Designing a minibinder against a recombinase zinc ribbon protein

An arginine on a target helix stands out at this site, meeting the starting binder through salt bridges, a hydrogen bond and side-chain packing. The target is a recombinase zinc beta ribbon domain-containing protein from Bacillales, and the minibinder has 82 residues. All structures and binding changes here are computed, not measured.

Target sequence: MNAYSRKVKCSHCNKNMKYKRESGGKYTCSTYDNLGKEHCQRTTVKEEFISSLIMRRYRKEMSDEELRNLVDCIIVEDNLLLEIHFKNNDEPILLKGNFIQF

Starting binder: VLSNLERLKLEEKIFEKNRPIFREIYKEMRKGRLSEEAQQIALDIAKREYKEELGDDEAFYSSKENYTLFLYDGIQFFKRQA

Predicted starting complex, target first:
């Protein structure tokens, strides 16, 4: 539950994304959520998707505490396009473009 | 519902079963991007293989997140073996 509190940023406005418990947990652009589409895009990403990427990278089931301690920041462009940066300077997870590139 | 590790193990069986095709598909990744055609071939194989292993699961087959994770896992799998 909200493993990445204050670590998830919207790439469009650079503000921390708001956590919503609906649909099993997701992050939504706080600018869009508070001020509407005139001020930012409806950027959103499921928490489970972020956690799945990390656990598959490391081949390990991880608790929310373990995931939080590993992650430095997450930058979200869209629900499937993001960057995950780690505190230990491991290679970031980068999902960019129309489909996957690395 | 399969855990992340259980899904990864299943995917690795799929990659091994179809190794020549997947090796060719992911060979282009060294150049920075998987082509749209190659991604579609990989996803068609994934859909067939998941149906064989898990039966009909329409929620899984319609999930862009699951297909994205599949492609990501394939990239990591063949990167480790290169």

Each variant mutates the baseline, meaning the best binder so far, and is compared with it.

1. Ile75, in binder helix 3, rests against target Ile100 and Phe102. Does alanine in its place make a stronger binder, a weaker one, or neither? Result: No change is predicted. Ala75 has no lasting contact, while binder Gln76 gains a hydrogen bond to target Arg57, which may offset the loss.

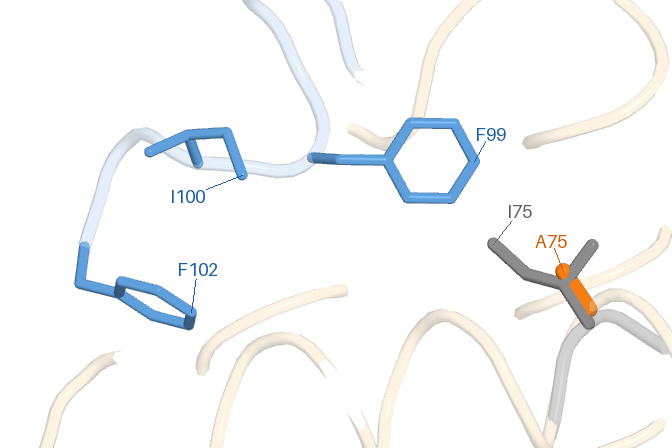
Alanine (orange) in place of Ile75 (gray), with target Phe99, Ile100 and Phe102 in blue. Dashes in these pictures mark polar contacts in a single prediction; only those that persist from model to model count as bonds in the text.

2. Gly32 lies in a binder loop without steady target contact. Does leucine in its place reduce binding? Result: Yes, predicted binding falls sharply, and the variant is dropped. It cannot be placed reliably on the target, so no contacts explain the fall.

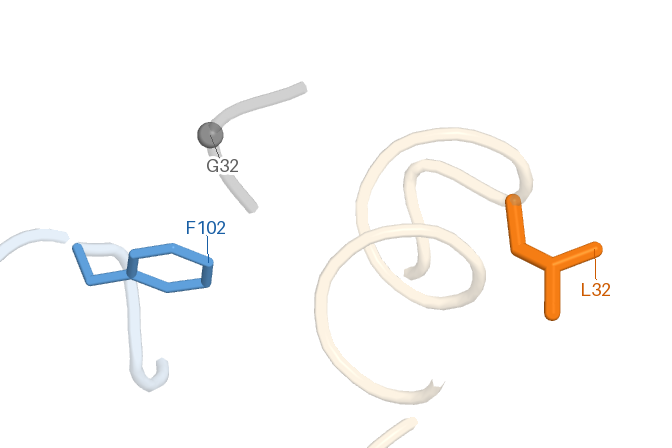
Leucine in place of Gly32, overlaid on the baseline pose, with target Phe102.

3. Thr68, in binder helix 3, touches target Phe49 and Ile100. With tyrosine in its place, how well does the design bind? Result: Probably about as well, by prediction. The ring also reaches target Leu80, and binder Glu65 meets target Lys46. Binder Asp73 stops packing against target Arg56, perhaps cancelling those gains.

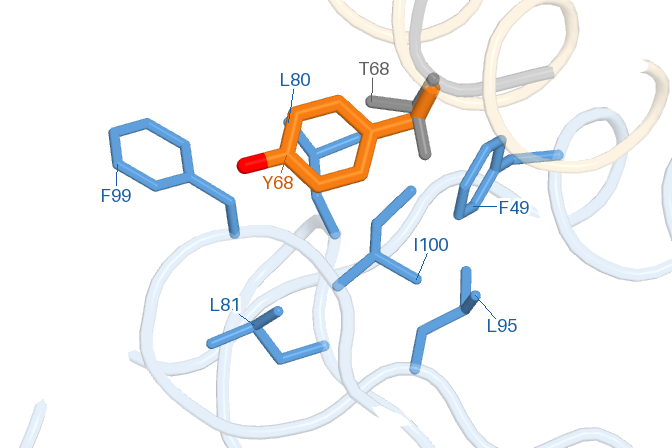
Tyrosine in place of Thr68, with target residues including Phe49, Leu80 and Ile100.

4. Leu8, in binder helix 1, lies against target Arg59. Does binding rise with glutamate in its place? Result: No, predicted binding falls, so leucine stays. Glu8 forms a salt bridge with Arg59, and binder Arg7 and Arg80 gain packing. Binder Asn4 gains a hydrogen bond to target Glu61 but loses those to Ser52 and Arg56. The new charge pair may not repay this rearrangement and the cost of stripping water from glutamate.

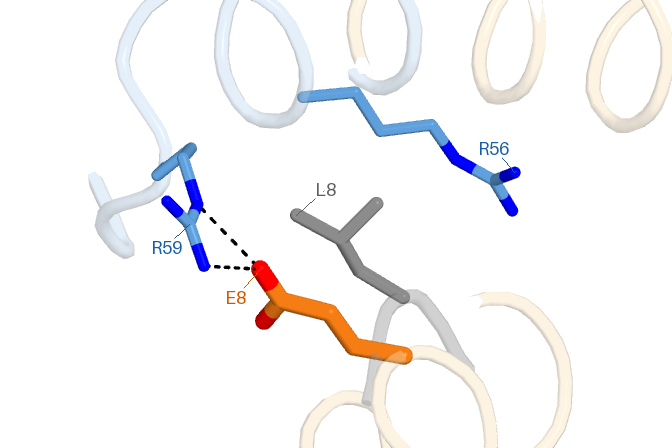
Glutamate in place of Leu8, with target Arg56 and Arg59.

5. Is the binder stronger, weaker or unchanged with histidine in place of Gly32, the loop residue with no steady partner? Result: Unchanged, as modelled. His32 also finds no partner, though binder Gln39 gains a hydrogen bond to the backbone of target Asn98. The loop apparently does not require glycine, so leucine's effect seems specific to that side chain.

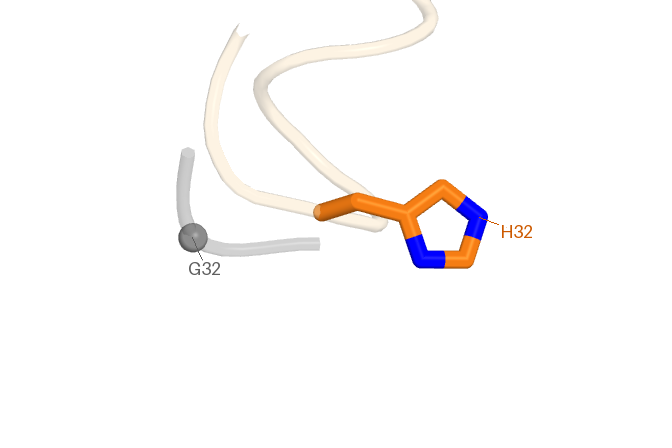
Histidine in place of Gly32, with the baseline binder overlaid on the variant's pose.

6. Glu65, in binder helix 3, contacts target Phe49 and Leu80. Does leucine in its place reduce binding? Result: No, predicted binding holds. Leu65 keeps only Phe49. Binder Tyr72 shifts its hydrogen bond from target Arg57 to the Leu53 backbone, binder Gln76 engages Arg57, and binder Asp73 loses packing against target Arg56. These exchanges may balance.

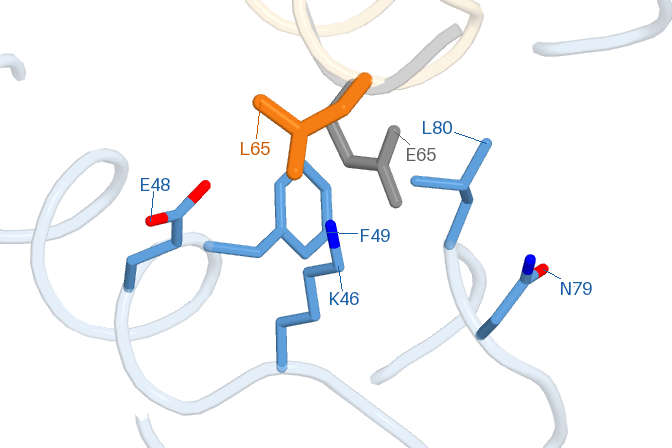
Leucine in place of Glu65, with target residues including Lys46, Phe49 and Leu80.

7. Lys64, in binder helix 3, leans on target Leu80. How does binding fare with arginine in its place? Result: It is expected to be much the same. Arg64 keeps the contact, suggesting that either long, positive side chain serves.

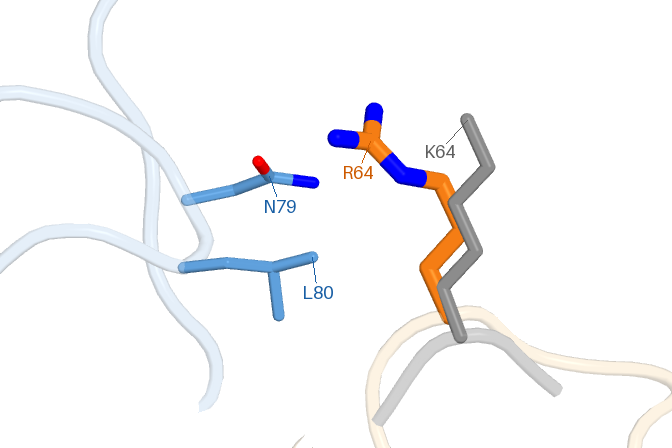
Arginine in place of Lys64, with target Asn79 and Leu80.

8. Leu71, in binder helix 3, only grazes target Ile100. Does binding rise with alanine in its place? Result: No, computed binding stays flat. Ala71 settles against target Phe102, so leucine's bulk appears dispensable in this baseline.

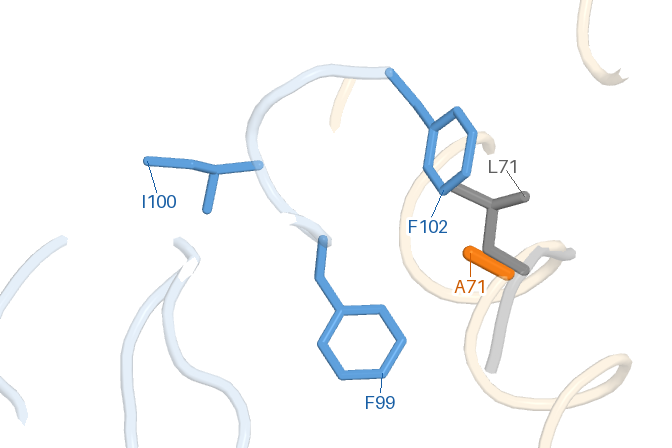
Alanine in place of Leu71, with target Phe99, Ile100 and Phe102.

9. Does valine in place of Ile75, the helix 3 residue touching target Ile100 and Phe102, strengthen binding, weaken it, or neither? Result: Neither, by prediction. Val75 retains only Phe102. Since alanine is also tolerated, this position's packing probably contributes little.

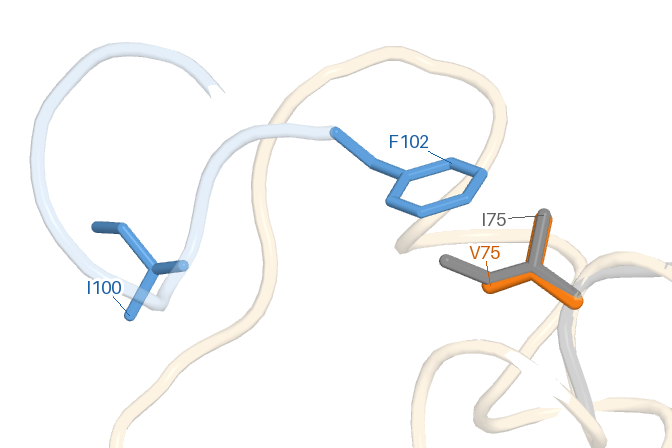
Valine in place of Ile75, with target Ile100 and Phe102.

10. Tyr61 sits in a binder loop with no lasting target contact. Does proline in its place reduce binding? Result: No, it increases predicted binding, and this variant becomes the baseline. Pro61 has no steady partner either, and binder Asp73 loses packing against target Arg56, so contacts do not explain the gain. Proline restricts the backbone and may steady the loop leading into helix 3.

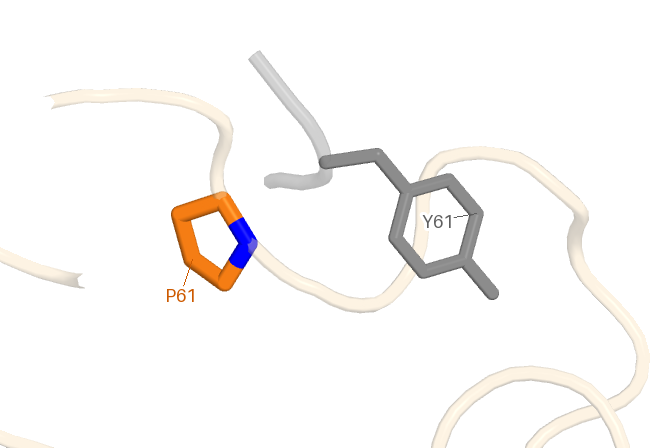
Proline in place of Tyr61, with the earlier binder overlaid on the variant's pose.

11. Arg30, in binder helix 1, has no consistent target partner. How well does the design bind with lysine in its place? Result: About as well as the Pro61 baseline, as modelled. Lys30 keeps the charge and remains unengaged, which probably explains the tie.

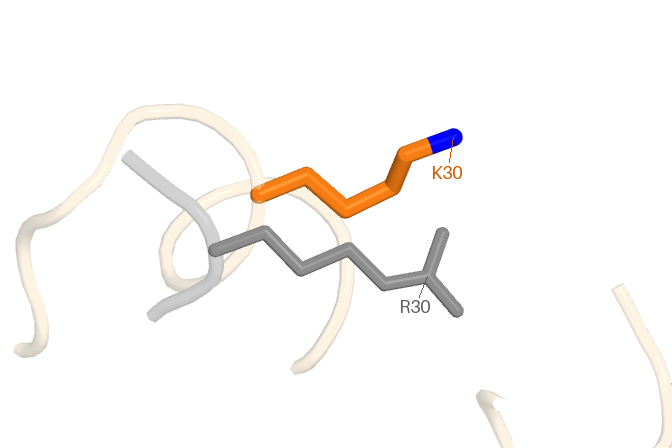
Lysine in place of binder Arg30.

12. Neighbouring binder Lys31 also lacks steady target contact. Does binding rise with alanine in its place? Result: No, predicted binding stays level. Alanine suits a helix and adds no contact, so the interface is probably undisturbed.

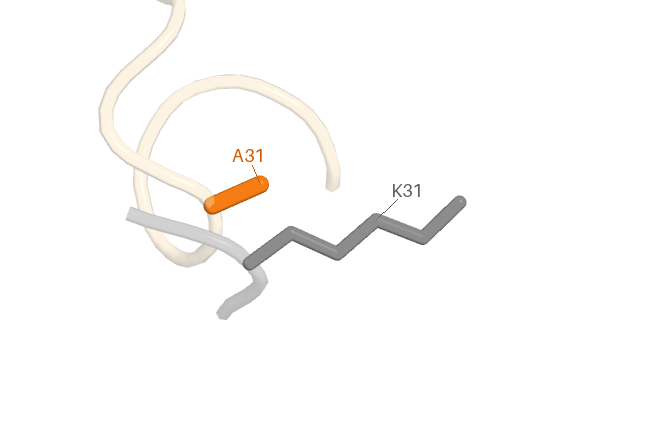
Alanine in place of binder Lys31.

13. Glu36, in binder helix 2, has no regular hold on the target. Is the binder stronger, weaker or unchanged with isoleucine in its place? Result: Unchanged, by computation. Ile36 reaches target Gln101, but a nonpolar contact with this polar loop residue seems worth little.

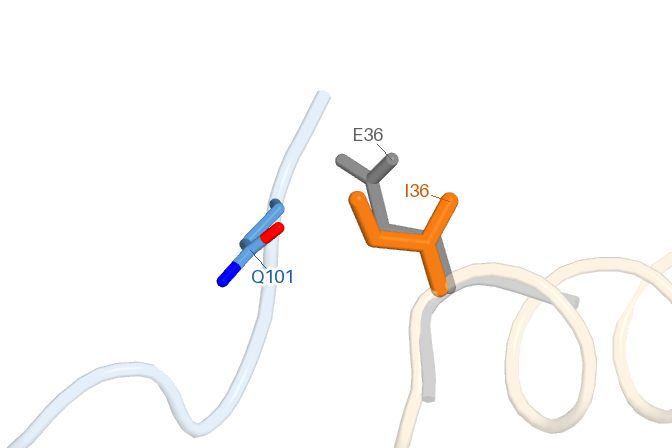
Isoleucine in place of Glu36, with target Gln101.

14. Binder Glu65 now touches target Lys46, Phe49 and Leu80. Does aspartate in its place reduce binding? Result: No, modelled binding holds. The shorter acid reaches only Phe49, as leucine does, suggesting that the other contacts are optional.

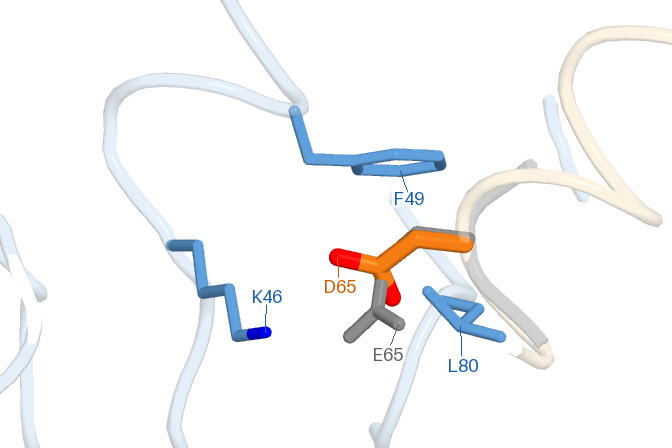
Aspartate in place of Glu65, with target Lys46, Phe49 and Leu80.

15. Tyr72, in binder helix 3, nestles against target Leu53 and Ile93. How well does the design bind with phenylalanine in its place? Result: Better than before, by prediction, and this becomes the baseline. Phe72 keeps both contacts and adds target Arg57. Binder Gln76 also packs against Arg57 and hydrogen-bonds to it, while binder Asp73 regains packing against target Arg56. Tyrosine's hydroxyl has no steady hydrogen bond to the target in the preceding baseline, so removing it may ease burial of the ring and let the helix fit more closely.

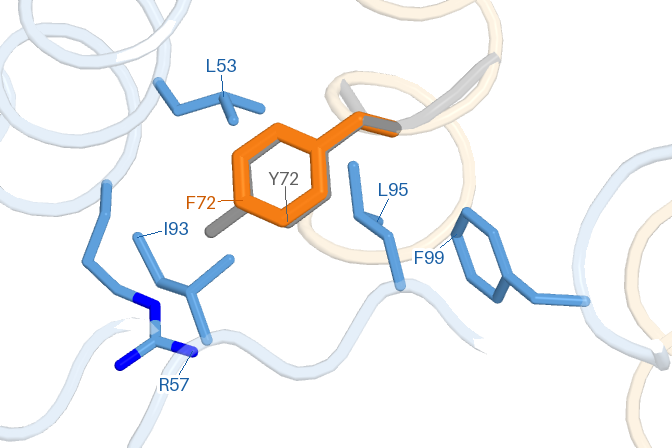
Phenylalanine in place of Tyr72, with target residues including Leu53, Arg57 and Ile93.

16. Glu11, in binder helix 1, forms a salt bridge with target Arg56. Does binding rise with asparagine in its place? Result: No, predicted binding stays flat. Asn11 merely brushes Arg56, but binder Leu8 and Phe72 now press against that arginine, possibly compensating.

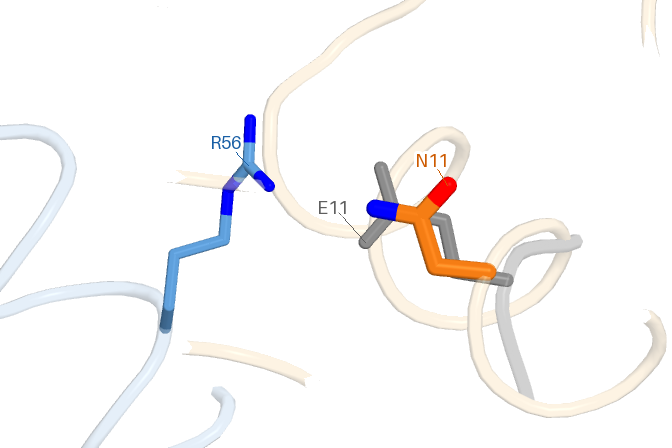
Asparagine in place of Glu11, with target Arg56.

17. Asn4, in binder helix 1, hydrogen-bonds to target Ser52 and Arg56, touches Ser52 and Met55, and shares a backbone hydrogen bond with Glu61. Does aspartate in its place make the binder stronger, weaker or neither? Result: No change is predicted, so asparagine stays. Asp4 keeps Ser52 and forms a salt bridge with Arg56. Losses may offset this: the Met55 contact, the backbone bonds from binder positions 4 and 5 to Glu61, and binder Asp73's packing against Arg56.

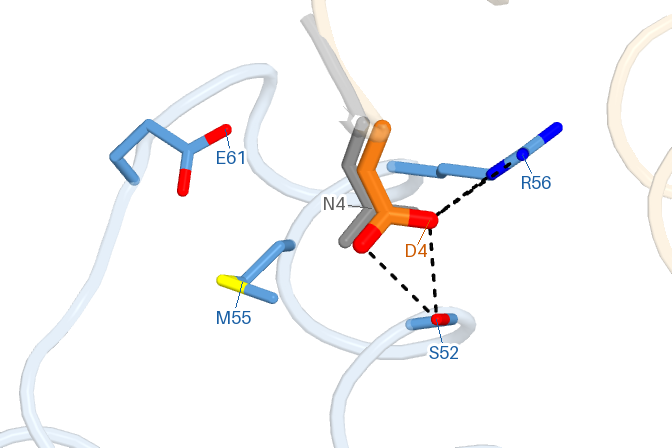
Aspartate in place of Asn4, with target Ser52, Met55, Arg56 and Glu61.

The best design carries proline in place of Tyr61 and phenylalanine in place of Tyr72, and is predicted to bind far better than the starting binder.

Final sequence: VLSNLERLKLEEKIFEKNRPIFREIYKEMRKGRLSEEAQQIALDIAKREYKEELGDDEAFPSSKENYTLFLFDGIQFFKRQA

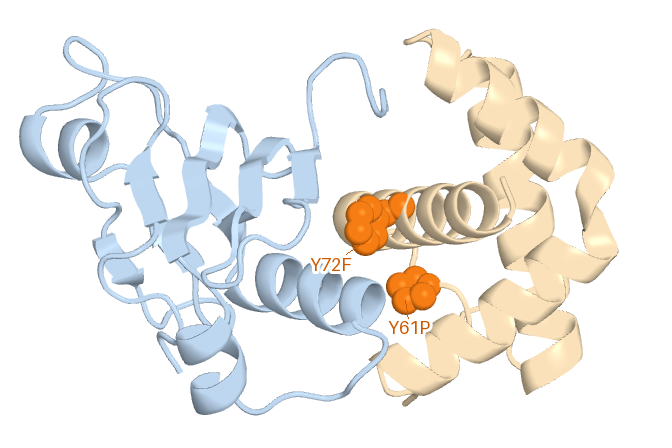
The final complex, with the target pale blue, the binder pale orange, and binder Pro61 and Phe72 as orange spheres.

What does this target want from a binder? The predictions favor a nonpolar face on helix 3. Binder Leu69 and Phe72 together cover target Phe49, Leu53 and Ile93, with phenylalanine preferred to tyrosine, while binder Thr68 and Leu71 reach target Phe102. Acids meet the target's arginines: binder Asp73 and the replaceable Glu11 pair with Arg56, and binder Glu12 pairs with Arg59. Polar Asn4 and Gln76 on the binder supply hydrogen bonds. Glu12, Leu69, Asp73 and Gln76 are never mutated, so their roles rest on modelled contacts alone.

The predictions also favor proline at binder position 61, and disfavor glutamate at 8 and leucine at 32. Positions 64, 65, 68, 71 and 75 tolerate the mutations tried. An added contact or salt bridge does not guarantee better predicted binding, and loops with no steady hold on the target can still matter.